How does an antibody hold a surface where opposite charges sit alongside nonpolar patches? Burying a charge costs it the surrounding water, so a binder must offer a partner in return while fitting closely against the hydrocarbon nearby. That is the problem posed by our target, a monooxygenase from Actinomycetes. Everything we say about structures and binding comes from computed predictions, with nothing measured.

Here is the target: MTAENGLTAGTPGSPVTFINVFEISADELDAFVGKWEERARLMRDKPGFIDSRMHRARSSDSRFQLVNVSHWESQEAWEAATADPDFSARTRAAREGAKQPVTPNPAVYDVVVELTAP

And here is our starting antibody Fv: VH: QVQLVQSGAEVKKPGASVKVSCKASGYTFTSYRMNWVRQATGQGLEWMGWINPSYDITGYAQKFQGRVTMTRNTSISTAYMELSSLRSEDTAVYYCARAFGRYDFSTLLYWGQGTTVTVSS VL: QSVLTQPPSVSAAPGQKVTISCSGSSSNDIGGGVSWYQQLPGTAPKLLIYDDNKRPSGIPDRFSGSKSGTSATLGITGLQTGDEADYYCGTRDNWDALGVVFGGGTKLTVL

Predicted complex (target, then binder):
Amino acid sequence: MTAENGLTAGTPGSPVTFINVFEISADELDAFVGKWEERARLMRDKPGFIDSRMHRARSSDSRFQLVNVSHWESQEAWEAATADPDFSARTRAAREGAKQPVTPNPAVYDVVVELTAP
Amino acid sequence: QVQLVQSGAEVKKPGASVKVSCKASGYTFTSYRMNWVRQATGQGLEWMGWINPSYDITGYAQKFQGRVTMTRNTSISTAYMELSSLRSEDTAVYYCARAFGRYDFSTLLYWGQGTTVTVSS
Amino acid sequence: QSVLTQPPSVSAAPGQKVTISCSGSSSNDIGGGVSWYQQLPGTAPKLLIYDDNKRPSGIPDRFSGSKSGTSATLGITGLQTGDEADYYCGTRDNWDALGVVFGGGTKLTVL
């Protein structure tokens, strides 16, 4: 019963993980990462930002060539940051400037299992 | 059943503001973004923005930045859209529309009946 | 100006099939799930298709959706006079989760 209600906007102050998985042409990788870094730097100064990493696949055979993982103090912080007009305008410009297909797959996640080295 | 019931038609003069309400029922109001979409006579749909009613967080379309304010009152499950500095080209039907799912923000499943706003001198 | 281009109008006779296209300048413009909305005269829009090809409960299977390349398509078979409406495509902004982008709309006339 209550488990279904636990999927709302989350517990205030609960950290969230944002993950964006990209299908992207190998020809676009360097240009995309460069433009992505420029707009991602706007996020560093936003309230509740923790960190962000862009991962490039080691193999060109991988279906998902880029994966961004970022951590935020709350979903509220992530929503406010991504609604920023300057960030949104830069993301739109990057979308419009891409010459090859790019398919992003963004979502927000909770940590349900965490293991650290002793 | 989910229902979105909007306030009645408005007639305004240029330079005024209008505030349209959207009362939600049949679901947990704070669990979904509420979107606002307008449509001028004989024209297409134009997305204006959203509010996350749980946290009073908003995102606005670039065209409306500085003129639109979206708010809510969670105790009565009501969302509001206010548009200021009205011009004749703001004459349109204004809709509220609820997001399809918690994390599917741009698919609009339930729509209000629309509110006609007429701006005339 | 809309990022998504739809033909301004289409027409077909009762009982026939029609398709309505929704095209971006690149596949990036429709990289998120594509929705289709029907707007009957004097009414609010109604969701017909979501996530490219899924129907909400209550939408008959003569409405279908597909996506390929830079284009999405709404298909309507067994046309009825009651299908005469404006049709809009819409997509999620998967790049920054900001909101909705609508196509310009297509008026369907059933002759």

Numbering runs sequentially along each chain and follows no antibody scheme. At the outset, the heavy chain meets a target helix around Glu79, while the light chain gathers around target Arg95 and the stretch from Pro101 to Pro106. We compare each variant with the best design so far, which we call the parent sequence.

## Trial 1: light-chain Trp95

We begin with light-chain p.Trp95Leu, in CDR-L3. The tryptophan rests against target Phe32, Thr91, Arg95, Val102 and Pro104. The replacement is predicted to impair binding, so we set it aside. No reliable pose emerges, but leucine is probably too small to cover the surface that the broad indole ring spans.

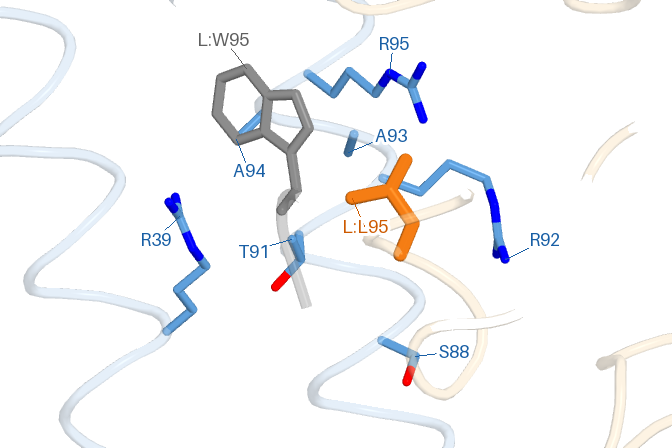
Light-chain p.Trp95Leu is laid onto the parent pose near target Thr91 and Arg95, with the old side chain gray, the new one orange and target residues blue. Only one of the repeated predictions is pictured each time, with dashes for its possible hydrogen bonds; some don't hold up in repeat predictions, and the text doesn't count them.

## Trial 2: light-chain Asn94

Next door, light-chain p.Asn94Phe puts an aromatic ring where a small amide meets target Pro104 and Pro106. The result is a predicted loss, and the complex cannot be modelled with confidence. Aromatic rings often pair well with proline, but this position may need something compact and polar.

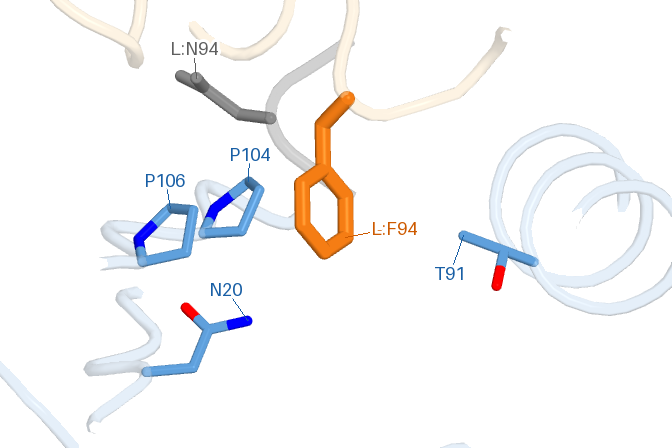
Light-chain p.Asn94Phe is shown with target Pro104 and Pro106.

## Trial 3: heavy-chain Arg102

Now consider heavy-chain p.Arg102Ile, in CDR-H3. The arginine lies against target Leu7 and Ala9 and hydrogen-bonds to the Leu7 backbone. Predicted binding is essentially unchanged, and the parent sequence stays. Isoleucine only grazes target Gln75. Elsewhere, heavy-chain Tyr110 gains packing and a hydrogen bond with target Glu4, while heavy-chain Trp50 leaves target Ala83, so the changes may offset one another.

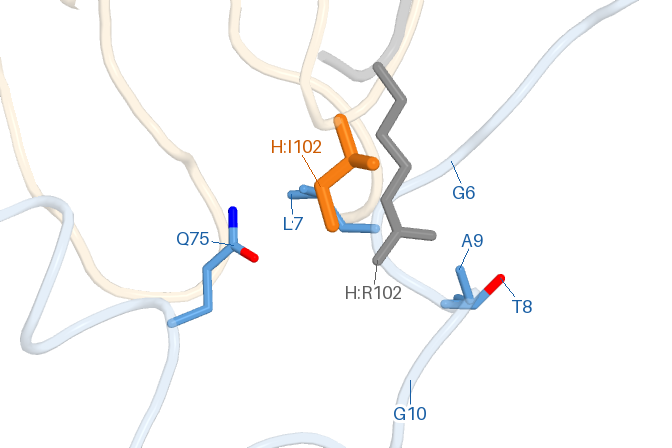
Heavy-chain p.Arg102Ile appears with target Leu7, Ala9 and Gln75.

## Trial 4: heavy-chain Asn52

In CDR-H2, heavy-chain p.Asn52Tyr replaces an amide that hydrogen-bonds to target Glu79. This variant is expected to be a weaker binder. We have no dependable pose to inspect, though tyrosine may be too long to offer its hydroxyl where the amide sits.

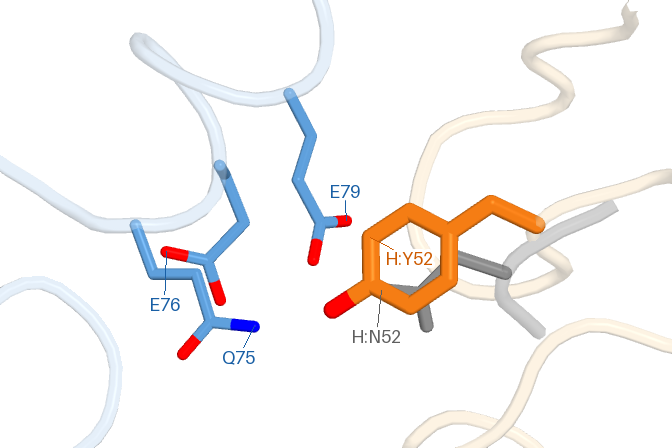
Heavy-chain p.Asn52Tyr is drawn beside target Gln75, Glu76 and Glu79.

## Trial 5: heavy-chain Arg102

With heavy-chain p.Arg102Ser, we return to the arginine touching target Leu7 and Ala9. The prediction is about level with the parent sequence, which we keep. Serine makes only glancing contact with target Gln75. Since both a small polar residue and a branched nonpolar one can stand in, the arginine's contacts probably contribute little.

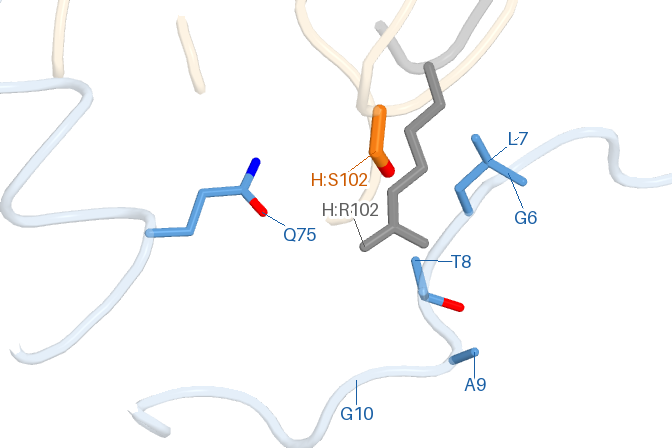
Target Leu7, Ala9 and Gln75 accompany heavy-chain p.Arg102Ser.

## Trial 6: light-chain Asn28

Light-chain p.Asn28Asp adds a negative charge to CDR-L1. The asparagine hydrogen-bonds to the backbones of target Arg95 and Val102, and its own backbone also bonds to Arg95. Predicted binding hardly moves, so asparagine stays. The aspartate touches target Thr103 and forms a salt bridge with Arg95, but light-chain Asp93 loses its bridge to that same arginine. We seem to have traded one partner for another.

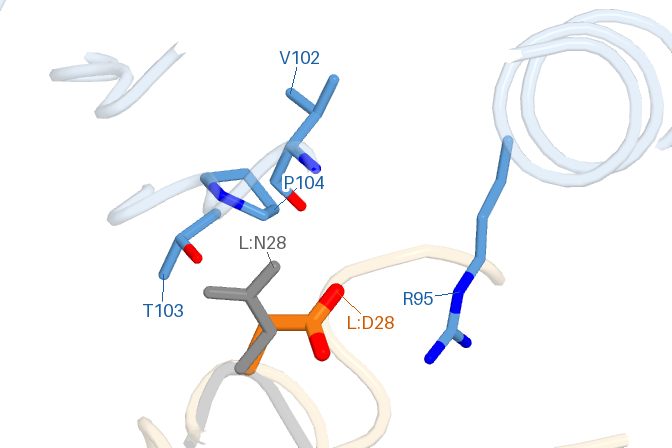
Light-chain p.Asn28Asp is shown near target Arg95 and Thr103, with the old binder laid onto the new pose.

## Trial 7: light-chain Asn94

What about light-chain p.Asn94Ile, at the asparagine beside target Pro104 and Pro106? It is predicted to impair binding and yields no trustworthy pose. Isoleucine is much nearer asparagine's size than phenylalanine is, so the two results suggest that the amide's polarity, or its effect on loop shape, matters.

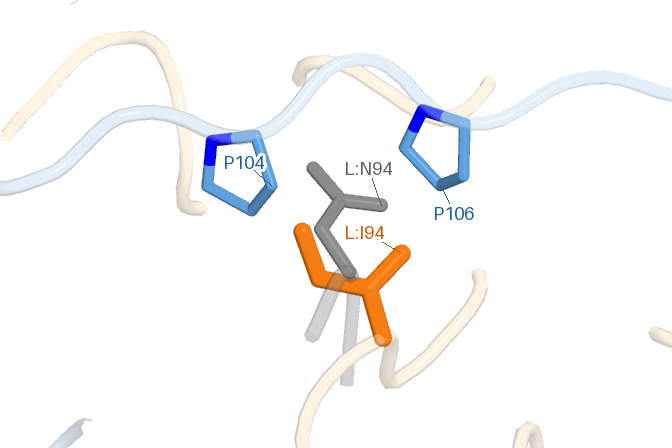
Light-chain p.Asn94Ile appears beside target Pro104 and Pro106.

## Trial 8: light-chain Asp29

Light-chain p.Asp29Thr removes a charge from CDR-L1, where the aspartate holds target Arg95 through a salt bridge and a backbone hydrogen bond. We see a large predicted gain, and this becomes the parent sequence.

Threonine settles against target Thr103, and the pose shifts. The backbone of light-chain Ser27 now hydrogen-bonds to target Arg95, and light-chain Leu98 reaches target Glu79. Meanwhile, heavy-chain Trp50 loses target Ala83, and light-chain Asn94 loses target Pro106. The benefit may come from a better overall seating, with light-chain Asp93 still there to balance the arginine's charge.

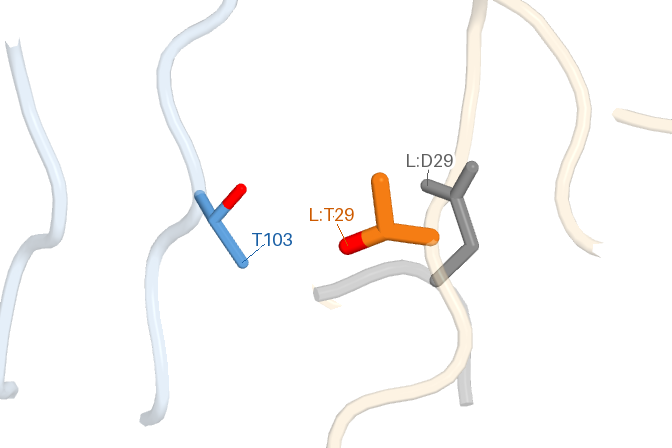
Light-chain p.Asp29Thr is shown at target Thr103, with the old binder overlaid on the new pose.

## Trial 9: light-chain Arg92

Back in CDR-L3, light-chain p.Arg92Trp replaces an arginine that just brushes target Pro106. The variant is expected to be a much weaker binder, and its placement is uncertain. So light a contact does not explain the loss; perhaps the rigid indole disturbs the loop, or the charge matters.

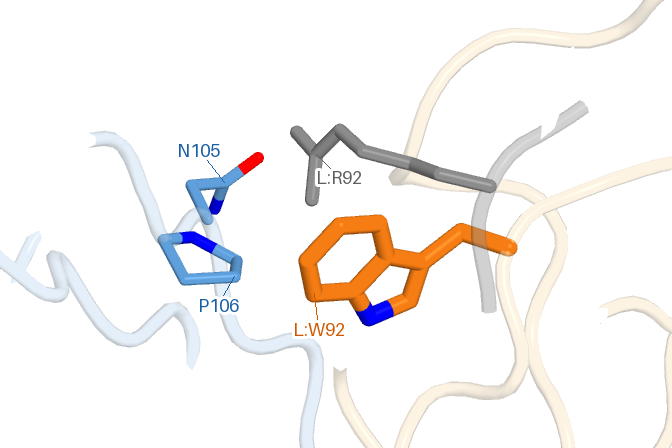
Light-chain p.Arg92Trp is drawn with target Asn105 and Pro106.

## Trial 10: light-chain Leu98

Light-chain p.Leu98Pro changes a CDR-L3 residue nestled against target Trp78 and Glu79. This brings a predicted loss. The pose shifts, and proline only skims target Thr82. It probably lacks leucine's reach toward the helix, and its ring may also constrain the loop's backbone.

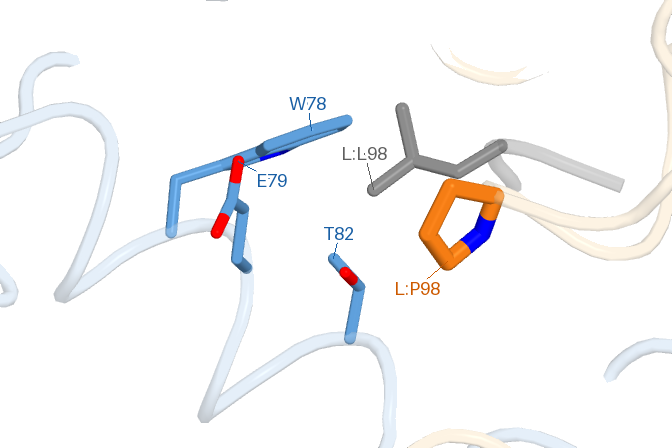
Target Trp78, Glu79 and Thr82 are shown with light-chain p.Leu98Pro.

## Trial 11: light-chain Gly99

One position along, light-chain p.Gly99Val replaces a glycine that has no consistent contact with the target. The replacement is predicted to improve binding, and we carry it forward. Valine has no consistent contact either, so the interface offers no direct explanation. It may steady CDR-L3 or fill space within the antibody.

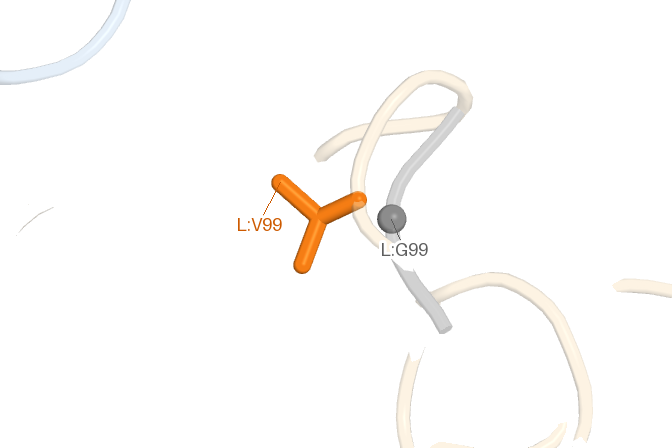
Light-chain p.Gly99Val is shown with no target residue close enough to draw.

## Trial 12: heavy-chain Phe100

Heavy-chain p.Phe100Arg exchanges a CDR-H3 ring, which makes no lasting target contact, for a flexible, positively charged side chain. This variant is expected to be a stronger binder and becomes the parent sequence. Arginine lightly touches target Glu4 and Asn5. Light-chain Asn94 gains a hydrogen bond to target Arg95, while light-chain Ala97 loses contact with target Trp78. Attraction to the glutamate may help, as may the adjustment in CDR-L3.

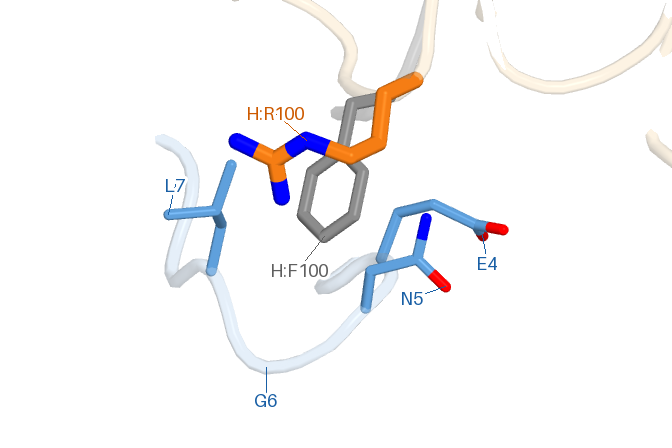
Heavy-chain p.Phe100Arg appears near target Glu4 and Asn5.

## Trial 13: light-chain Asp93

Light-chain p.Asp93Tyr replaces the CDR-L3 aspartate that forms a salt bridge with target Arg95. The predicted loss is large, with no convincing pose. Tyrosine adds bulk and cannot supply the negative charge, which may be especially valuable now that light-chain position 29 is neutral.

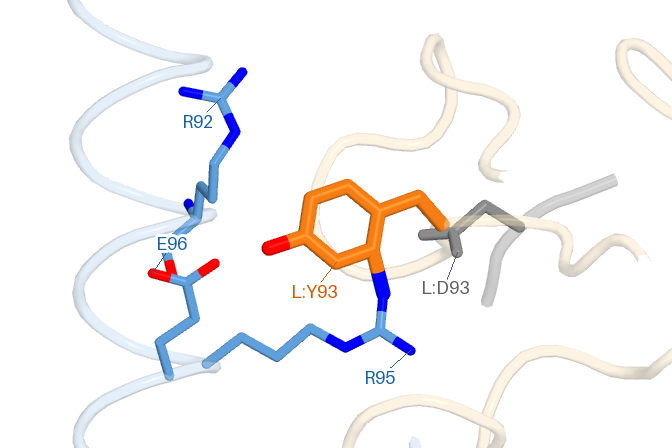
Light-chain p.Asp93Tyr is drawn with target Arg92, Arg95 and Glu96.

## Trial 14: light-chain Trp95

With light-chain p.Trp95Pro, we revisit the tryptophan, which now touches target Ala94 as well as Phe32, Thr91, Arg95, Val102 and Pro104. The replacement is predicted to impair binding severely, and no secure pose is found. Like leucine, proline probably leaves much of this patch uncovered, and it may distort the loop too.

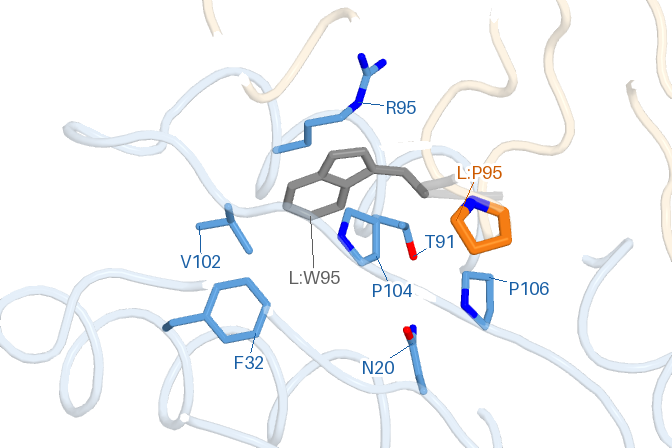
Light-chain p.Trp95Pro is shown among target Phe32, Thr91, Arg95, Val102 and Pro104.

## Trial 15: heavy-chain Asn52

Heavy-chain p.Asn52Pro alters an asparagine that now only grazes target Glu76 and Glu79. The outcome is a predicted loss, so the parent sequence stands. Proline makes no stable target contact. Light-chain Ala97 regains target Trp78, but heavy-chain Ile57 leaves target Glu76, and light-chain Asn94 loses its hydrogen bond to target Arg95. Taken with the tyrosine result, this suggests that asparagine helps CDR-H2 fit against the helix.

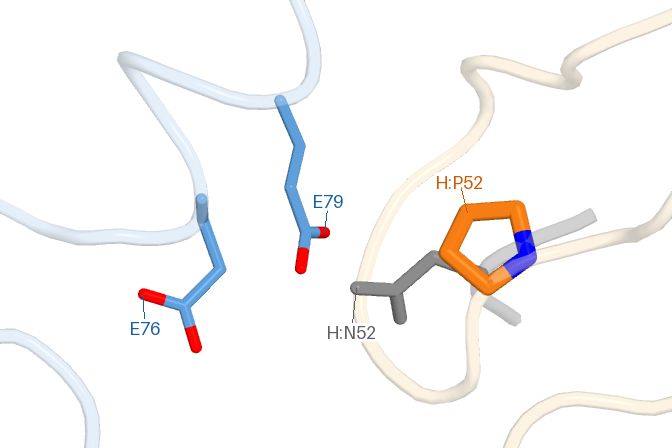
Heavy-chain p.Asn52Pro appears with target Glu76 and Glu79.

## What the predictions favor

The best design in this series combines light-chain p.Asp29Thr + p.Gly99Val with heavy-chain p.Phe100Arg. It has a confidently modelled interface and is expected to be a much stronger binder than the start.

Here is its sequence: VH: QVQLVQSGAEVKKPGASVKVSCKASGYTFTSYRMNWVRQATGQGLEWMGWINPSYDITGYAQKFQGRVTMTRNTSISTAYMELSSLRSEDTAVYYCARARGRYDFSTLLYWGQGTTVTVSS VL: QSVLTQPPSVSAAPGQKVTISCSGSSSNTIGGGVSWYQQLPGTAPKLLIYDDNKRPSGIPDRFSGSKSGTSATLGITGLQTGDEADYYCGTRDNWDALVVVFGGGTKLTVL

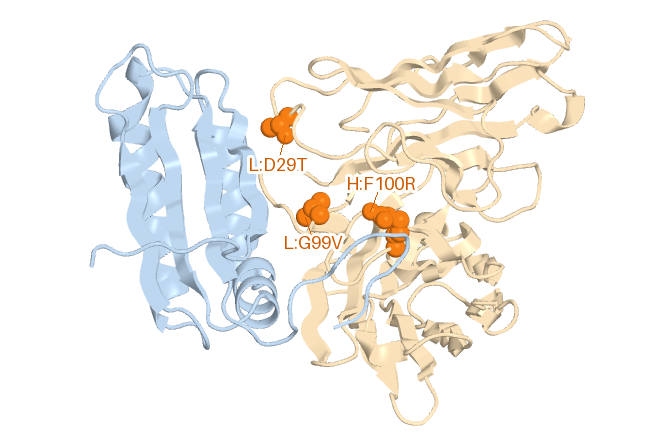
The whole final complex shows the target in pale blue, the binder in pale orange and the side chains that differ from the start as orange spheres.

So what does this target want? In CDR-L3, the predictions favor a broad aromatic at light-chain Trp95 for the patch around target Phe32 and Pro104, with a carboxylate at light-chain Asp93 and a small amide at light-chain Asn94 for target Arg95. Light-chain Leu98 supplies nonpolar reach to target Trp78, Glu79, Thr82 and Ala83, and light-chain Arg92 hydrogen-bonds to the backbone of target Pro106. Heavy-chain Arg33 pairs with target Glu79, and heavy-chain Trp50, Tyr55, Ile57, Tyr103 and Phe105 line the same helix, although no trial tests these heavy-chain residues.

Around that core, the predictions favor threonine over aspartate at light-chain position 29, valine over glycine at light-chain position 99, and arginine over phenylalanine at heavy-chain position 100. Heavy-chain position 102 appears tolerant. They argue against shrinking light-chain Trp95, putting bulky rings at light-chain positions 92 to 94, or making light-chain Asn94 nonpolar. They also disfavor proline at light-chain position 98, and both proline and tyrosine in place of the compact amide of heavy-chain Asn52.